# Changes to a helical minibinder against a WXG100 protein

The target was a WXG100 family type VII secretion target from Propioniciclava.

Target sequence: RKGPPGIINEQAKEHPLMSGMVGMDIAGVRQLSKLMLTKADEIDNAAKQITKQLNSVKWVGNDAQRFRNDWNGRHAAALRNVCDELRTAGKQAAKDADEQEKASA

Starting binder sequence: MKEKERKEKAKEQRKKLASLEKKLEDLEEFLSKLIEENDDANEEIIKNLIKLIDILEEISEPREAHIDSLDD

Predicted complex (target, then binder):
């Protein structure tokens, strides 16, 4: 009675082959592109949710208004800019990976 | 080979990453102050702020690695 070797993915446990150090990790950069594009939408939605929540909670007084003003006047605008920048960066990362793949063919 | 172009891209992207990291620090300060102020009324806001901060932290490290690969 003899079973086959049980370890099919032995390579998976020892896989950090210098990704990102010996030139571009094309697959990793494509994953980063998708991450930035997806997360930009998630940030946008979370920021809008926080704005709605701050404006609707029964929290009154000068401290509450100061937090709402700080959020609405500074952080919400900054996060909108972050989302725009992440979308641009995500598209550029995909282009970088495509260009590197062509150069490496 | 456009090495000058890649160096300019990396420099620009480092500035943008630094700006993002500064905004992350600002959000962490806002969160800390919100936690100190109150408890139950702000619980869902705090959860969403933590989620947002976690997203920004998740992006920073792999983005820096990509930027570094451009400079090579």
């Amino acid at each position: 009675r003899k079973g086959p070797p049980g370890i099919i993915n032995e390579q998976a446990k020892e896989h950090p082959l210098m990704s990102g150090m010996v030139g571009m990790d094309i697959a990793g950069v494509r994953q980063l592109s998708k991450l930035m594009l997806t997360k930009a939408d998630e940030i946008d939605n979370a920021a809008k949710q926080i704005t709605k929540q701050l404006n609707s909670v029964k929290w009154v007084g000068n401290d509450a208004q100061r937090f709402r003003n700080d959020w609405n006047g500074r952080h919400a605008a900054a996060l909108r800019n972050v989302c725009d920048e992440l979308r641009t960066a995500g598209k550029q990362a995909a282009k970088d990976a495509d260009e590197q793949e062509k150069a490496s063919a | 080979m456009k090495e000058k172009e890649r160096k300019e891209k990396a420099k620009e992207q480092r500035k943008k990453l630094a700006s993002l990291e500064k905004k992350l620090e600002d959000l962490e300060e806002f969160l800390s102050k919100l936690i100190e102020e109150n408890d139950d009324a702000n619980e869902e806001i705090i959860k969403n702020l933590i989620k947002l901060i976690d997203i920004l932290e998740e992006i920073s490290e792999p983005r820096e690695a990509h930027i570094d690969s451009l400079d090579d």

All structures were modeled, so every effect on binding is a prediction rather than a measurement.

## Step 1

The binder changes Ile59→Leu/Pro62→Met/Asp72→Trp scored far below the starting sequence, which remained the working design. In the binder's second helix, Leu59 kept target Lys39 and Leu86 but lost Met36, while Met62 moved from target Leu32 to Leu35. The terminal Trp72 only grazed the target. The binder also shifted, suggesting that the new shapes fitted this largely hydrophobic patch poorly.

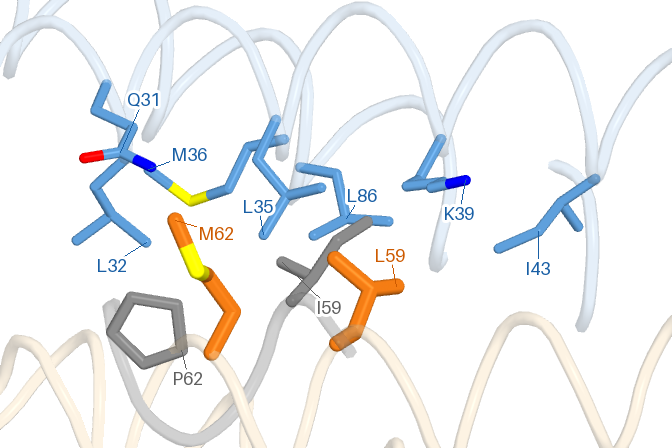
Ile59→Leu/Pro62→Met, with old side chains gray, new ones orange, and target residues including Leu32, Leu35 and Met36 blue. Only one of the repeated predictions is pictured each time, with dashes for its possible hydrogen bonds; the text follows the consensus of the predictions, so the two can differ.

## Step 2

Lys23→Ile/Glu37→Asp/Ile45→Thr ranked lower than the working design. In the first helix, Ile23 traded target Val82 for Leu79. The shorter Asp37 lost target Trp59 and Phe67 yet stayed near the target's Asp63, probably keeping a charge repulsion without the compensating packing. In the second helix, Thr45 gave up target Val57 but made a backbone hydrogen bond with Gln53.

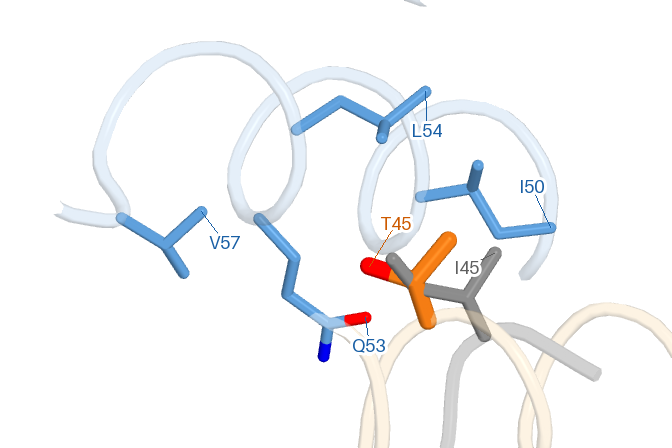
Ile45→Thr beside target Ile50, Gln53, Leu54 and Val57.

## Step 3

With Leu27→Gln/Arg63→Tyr/His66→Arg, the binder ranked far lower. Gln27 lost target His75 and set a polar amide against the hydrophobic Leu79. Late in the second helix, Tyr63 kept target Met36 but lost the salt bridge to Glu85, and Arg66 lacked histidine's hydrogen bond to target Asp96. Any of these could have contributed to the accompanying shift in pose.

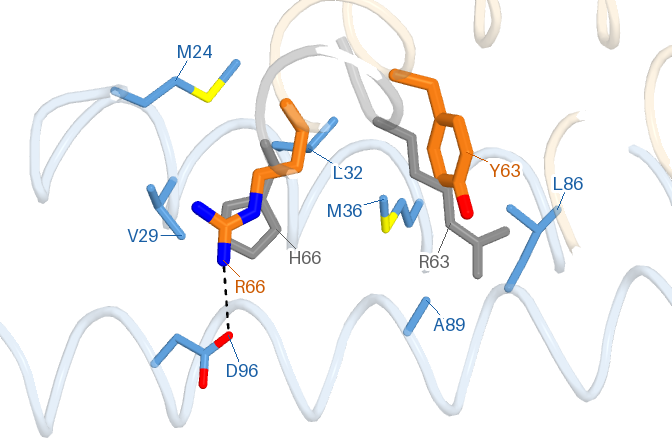
Arg63→Tyr/His66→Arg near target Val29, Leu32, Met36 and Asp96.

## Step 4

Lys23→Ile/Ile45→Thr/Arg63→Ile scored far below the working design. Ile23 moved from target Ala78 and Val82 to His75 and Leu79. Thr45 only brushed target Gln53 and Val57, and Ile63 found no steady partner to replace target Met36 and Glu85. Binder Leu20 and Ile59 both lost target Leu86, suggesting looser packing along both helices.

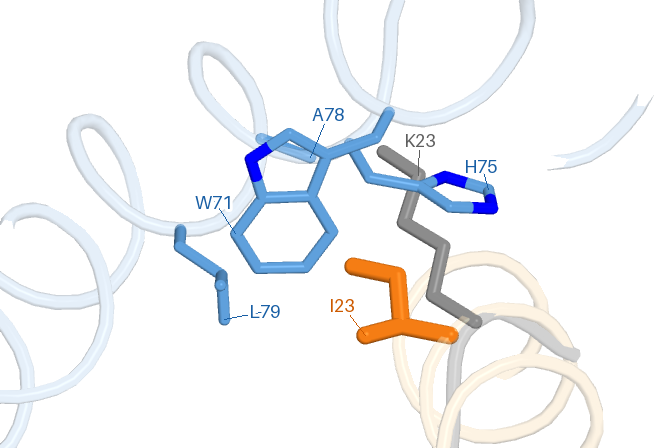
Lys23→Ile near target His75, Ala78 and Leu79, with the old binder overlaid on the new pose.

## Step 5

Asp26→Ala/Phe30→Tyr/Glu37→Ser, all in the first helix, scored about level with the working design and was not kept. Tyr30 preserved the ring's contacts with target Phe67, Asp70, Trp71 and His75, adding a hydrogen bond to the Phe67 backbone. Ala26 lost the salt bridge to target Arg74, and Ser37 shed both its packing and the like charge near target Asp63. These effects may have been small or may have cancelled.

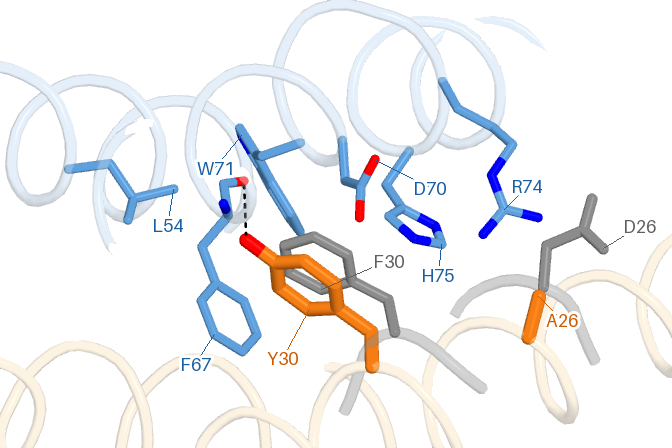
Asp26→Ala/Phe30→Tyr among target Phe67, Trp71, Arg74 and His75.

## Step 6

Leu27→Met/Lys33→Arg/Ile59→Trp ranked far lower. Previously, Leu27 had rested on target His75 and Leu79, Lys33 on target Phe67, and Ile59 among target Met36, Lys39 and Leu86. The variant could not be placed reliably, so its contacts offered no explanation. Crowding by the bulky tryptophan was only a possibility.

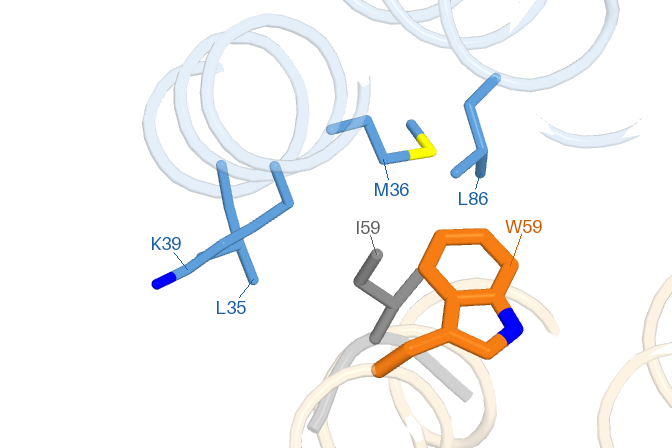
Ile59→Trp overlaid on the earlier pose, beside target Leu35, Met36, Lys39 and Leu86.

## Step 7

The variant Phe30→Tyr/Lys33→Pro/Asn42→Asp scored far below the working design. The binder shifted, and Tyr30 left the target's aromatic cluster for Arg74. Pro33 lost target Phe67, while Asp42, early in the second helix, exchanged target Trp59 for Val57. Since tyrosine had been tolerated in step 5, the likelier cause was proline, which disrupts a helix's backbone hydrogen bonds.

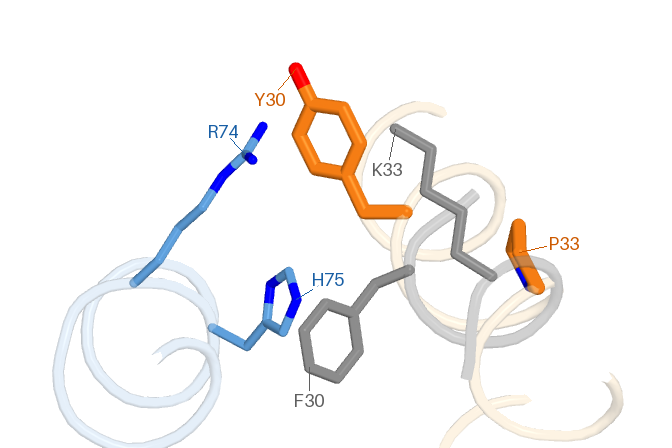
Phe30→Tyr/Lys33→Pro with target Arg74 and His75, the old binder superimposed on the new pose.

## Step 8

Lys23→Glu/Ala41→Ser/Asn42→Val ranked far lower. Glu23 hydrogen-bonded to target His75 but left Ala78 and Val82, which had probably suited lysine's long hydrocarbon stem. Ser41 remained peripheral, and Val42 still met target Trp59. Salt bridges along the first helix rearranged and binder Leu20 lost target Leu86, perhaps in response to the charge reversal.

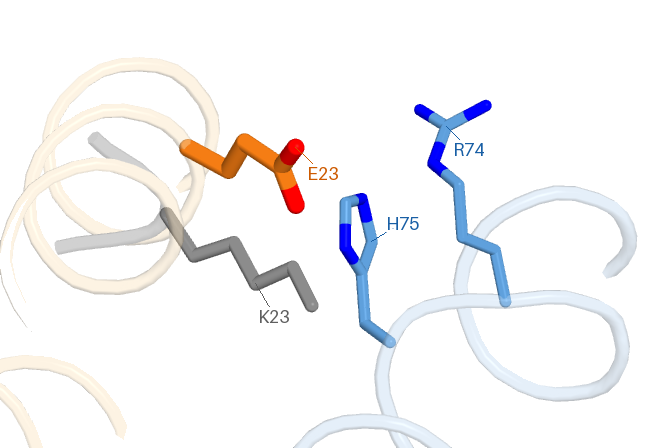
Lys23→Glu near target Arg74 and His75, with the old binder overlaid on the new pose.

## Step 9

Glu37→His/Glu58→Trp/Arg63→Met scored below the working design. His37 kept target Phe67 but lost Trp59. In the second helix, Trp58 lay against target Leu35 and Lys39, and Met63 against target Met36 and Leu86, at the cost of salt bridges to target Lys39 and Glu85. The added hydrophobic contact apparently did not cover the losses.

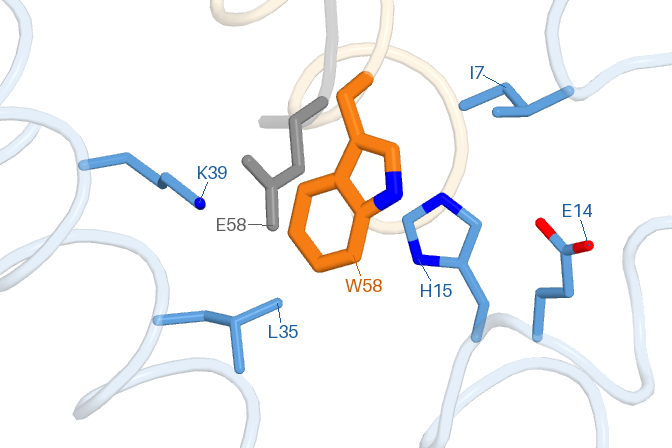
Glu58→Trp with target Leu35, Lys39 and neighboring residues.

## Step 10

After Lys16→Thr/Lys33→Gly/Asn42→Val, the binder ranked far lower. The original side chains had touched target Glu85, Phe67 and Trp59, respectively, but the variant's placement was too uncertain to interpret. Glycine and the beta-branched threonine both favor helices less than lysine does, so the first helix may have been destabilized.

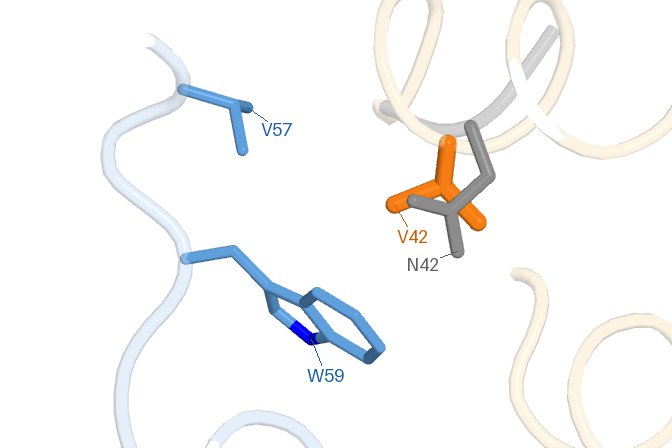
Asn42→Val shown with target Val57 and Trp59.

## Step 11

Phe30→His/Asn42→Gly/Glu58→Asn scored far below the working design. Where phenylalanine had nestled among target Phe67, Asp70, Trp71 and His75, the smaller, more polar His30 only skimmed His75. Gly42 lost target Trp59, and the neutral Asn58 could not keep the salt bridge to target Lys39. The binder shifted, plausibly because separate anchors had weakened together.

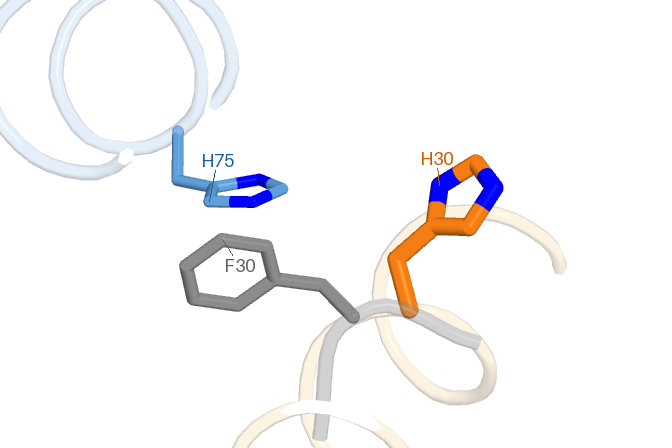
Phe30→His beside target His75, with the old binder superimposed on the new pose.

## Step 12

Glu37→Ser/Arg63→Leu/His66→Glu ranked far lower. Ser37 scarcely reached target Trp59, and Leu63 lost the salt bridge to target Glu85 while only grazing Met36. Glu66 kept target Leu32 but lost Val29 and the hydrogen bond to Asp96. A carboxylate near that aspartate may have been repelled, although its effect was not isolated.

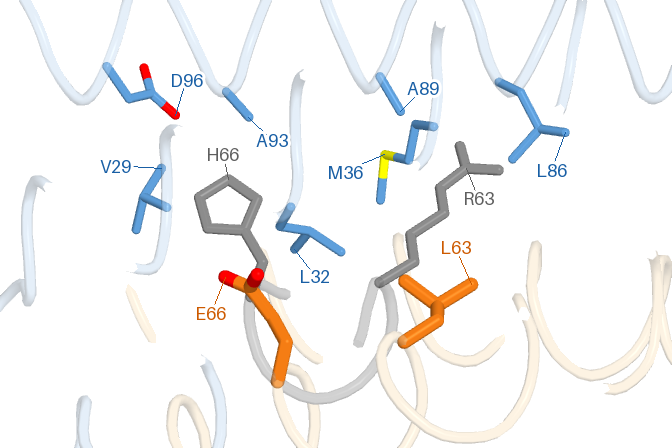
Arg63→Leu/His66→Glu near target Val29, Leu32, Met36 and Asp96.

## Step 13

Gln13→Tyr/Ile45→Ala/Ser69→Lys scored above the working design, and all three changes were carried forward. Ala45 gave up target Val57, kept Leu54 and made a backbone hydrogen bond with Gln53. Binder Phe30 and Leu34 now reached target Leu54, and binder Asn38 met target Trp59, suggesting that the smaller side chain let this region settle closer.

Tyr13, early in the first helix, and Lys69, late in the second, only brushed target Gln92 and Asp25, respectively, but could not be ruled out as contributors. The gain came even though binder His66 lost target Asp96 and binder Leu20 lost target Leu86.

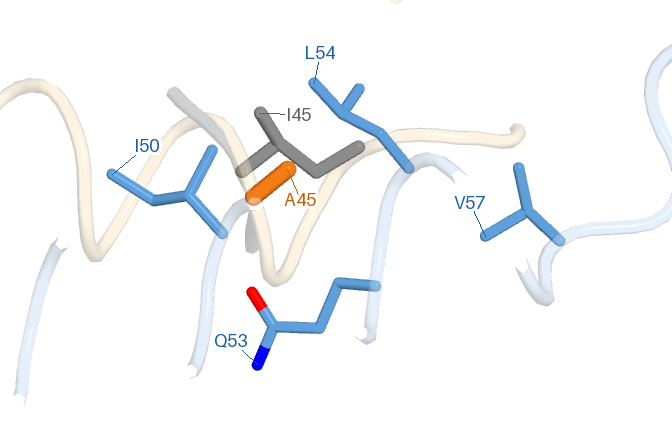
Ile45→Ala beside target Ile50, Gln53, Leu54 and Val57.

## Step 14

Glu37→Ala/Leu52→Ile/Arg63→Leu ranked higher and became the working design. Ala37 retained target Trp59 and Phe67 while removing the negative charge near Asp63, probably relieving repulsion. Midway along the second helix, Ile52 added target Ala47 to its contacts with Ile43, Ala46 and Leu79. Leu63 exchanged target Met36, Leu86 and the Glu85 salt bridge for Leu32.

Binder Tyr13 also settled against target Ala89 and hydrogen-bonded to the Ala93 backbone. Leu63 had been part of the much poorer variant in step 12, so its value may have depended on the surrounding changes.

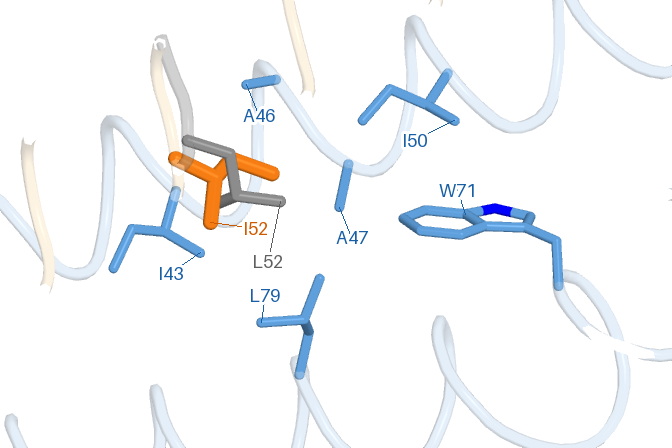
Leu52→Ile among target Ile43, Ala46, Ala47 and Leu79.

## Step 15

Leu49→Val/Ile59→Tyr/Pro62→Trp, all in the second helix, scored far below the new working design. The shorter Val49 kept target Ile50 but lost Trp71. Tyr59 left target Leu35 and Lys39 for Val82 and a hydrogen bond to Glu85, while Trp62 moved from target Leu32 to Met36. The pose changed and binder Lys9 lost its salt bridge to target Asp96, suggesting that the large rings displaced this end of the binder.

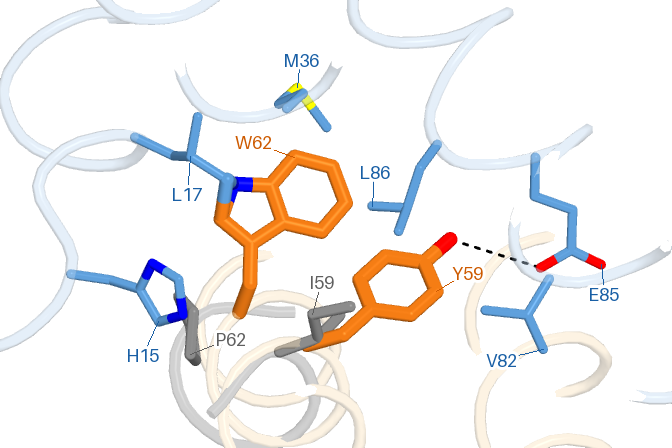
Ile59→Tyr/Pro62→Trp near target Met36, Val82, Glu85 and Leu86, with the old binder overlaid on the new pose.

## Step 16

With Leu34→Phe/Ala37→Arg/Glu44→Asp, the binder ranked lower. Late in the first helix, Phe34 kept target Leu54, Trp59 and Phe67, and in the second, Asp44 still met target Gln53. Arg37 formed a salt bridge with target Asp63, but both it and binder Asn38 lost target Trp59. Close packing on that tryptophan may have mattered more than the new charge pair.

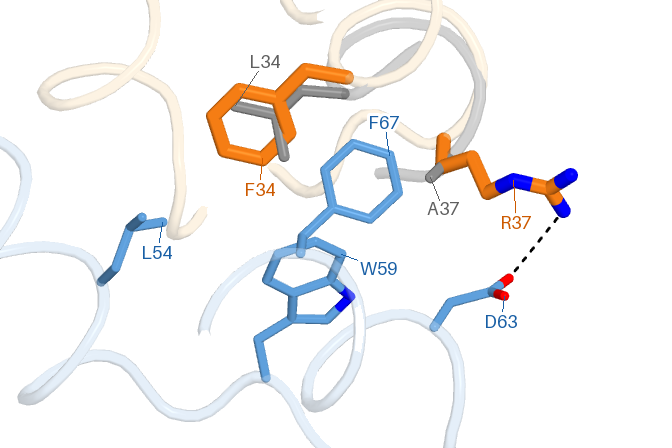
Leu34→Phe/Ala37→Arg beside target Leu54, Trp59, Asp63 and Phe67.

## Step 17

Phe30→His/Lys33→Ile/Glu44→Gln scored far below the working design. Ile33 and Gln44 kept their respective target partners, Phe67 and Gln53. His30 gained a hydrogen bond to target His75 but lost Leu54, Asp70 and Trp71, and neighboring binder residues also lost contacts. As in step 11, histidine appeared a poor substitute for a larger hydrophobic ring.

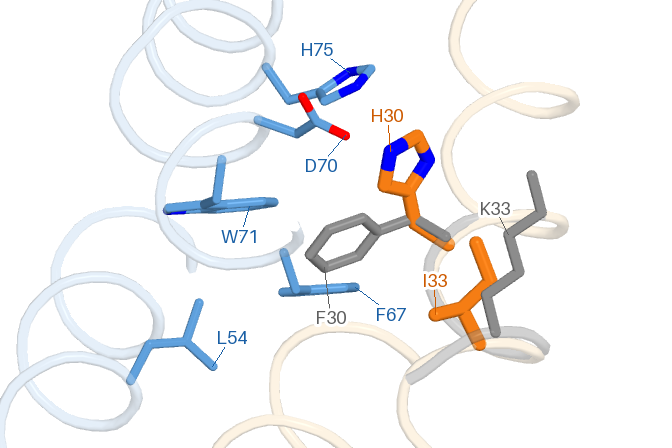
Phe30→His/Lys33→Ile among target Leu54, Phe67, Trp71 and His75.

## Step 18

Glu44→Gly/Glu58→Leu/Pro62→Leu ranked lower. Gly44 hardly reached target Gln53. Both new leucines met target Leu35, with position 58 giving up its salt bridge to target Lys39 and position 62 its contact with target Leu32. This echoed step 9 in suggesting a preference for an acid at 58, though glycine could also have weakened the helix.

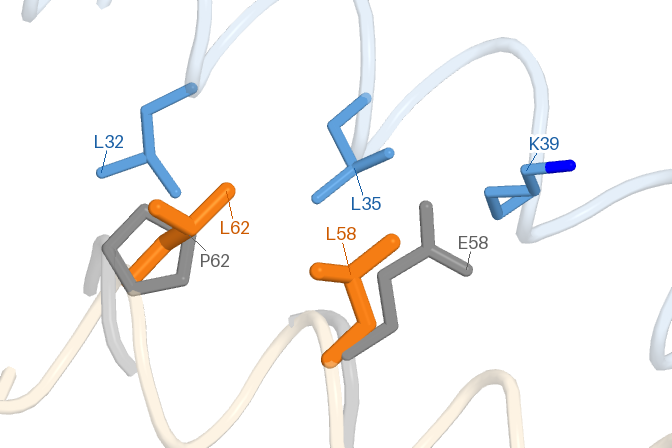
Glu58→Leu/Pro62→Leu near target Leu32, Leu35 and Lys39.

## Step 19

Glu44→Ser/Leu56→Val/Ile59→Val ranked about even with the working design and was not adopted. Ser44 retained target Gln53. Further along the second helix, Val56 drew back from target Ile43, and Val59 lost target Leu86 while keeping Leu35 and Lys39. Binder Leu20 gained target Val82 and Leu86, possibly compensating for the smaller side chains.

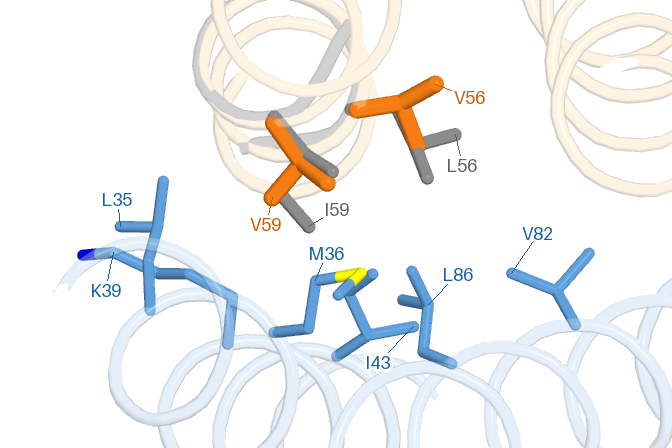
Leu56→Val/Ile59→Val beside target Leu35, Lys39, Ile43 and Leu86.

## The final design and what the predictions favored

The best design came from step 14 and ranked far higher than the start, with a confidently predicted interface. It carried Gln13→Tyr/Glu37→Ala/Ile45→Ala/Leu52→Ile/Arg63→Leu/Ser69→Lys.

Final binder sequence: MKEKERKEKAKEYRKKLASLEKKLEDLEEFLSKLIEANDDANEEAIKNLIKIIDILEEISEPLEAHIDKLDD

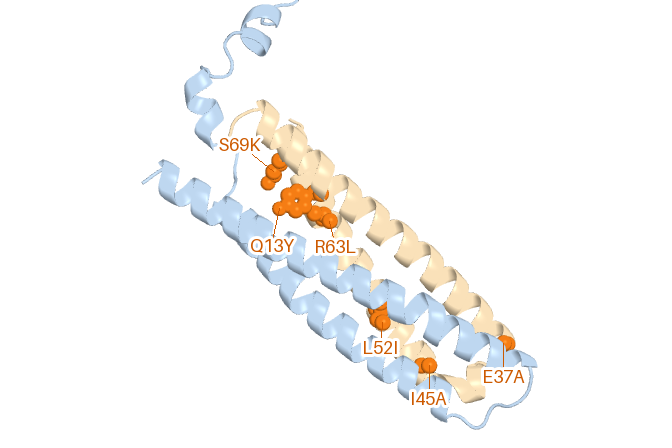
The final complex, with the target pale blue, the binder pale orange and side chains that differ from the start as orange spheres.

The predictions favored two helices presenting a closely fitted hydrophobic face. Because changes came in groups, preferences at single positions remained inferences. Binder position 30 suited phenylalanine, or possibly tyrosine, against target Phe67, Trp71 and His75. Binder Leu27, Leu34, Leu49 and Ile52 extended that core over target Ile43, Ile50, Leu54 and Leu79. Near the turn between the helices, alanine at 37 and 45 accompanied closer packing around target Trp59 and Leu54.

Toward the other end, the favored binder had a compact branched residue at 59, isoleucine or valine, with Pro62, Leu63 and His66 gathered around target Leu32. Polar contacts bordered the core: binder Glu58 with target Lys39, binder Lys9 with target Asp96, and binder Tyr13 with the backbone of target Ala93.

The predictions argued against histidine at binder position 30, proline or glycine at 33, an acid at 37, large rings at 59 and bulkier replacements at 62. Every variant that replaced binder Lys23, Asn42, Glu58 or His66 also ranked lower. A new hydrogen bond or salt bridge generally did not improve predicted binding when it came at the expense of existing hydrophobic packing.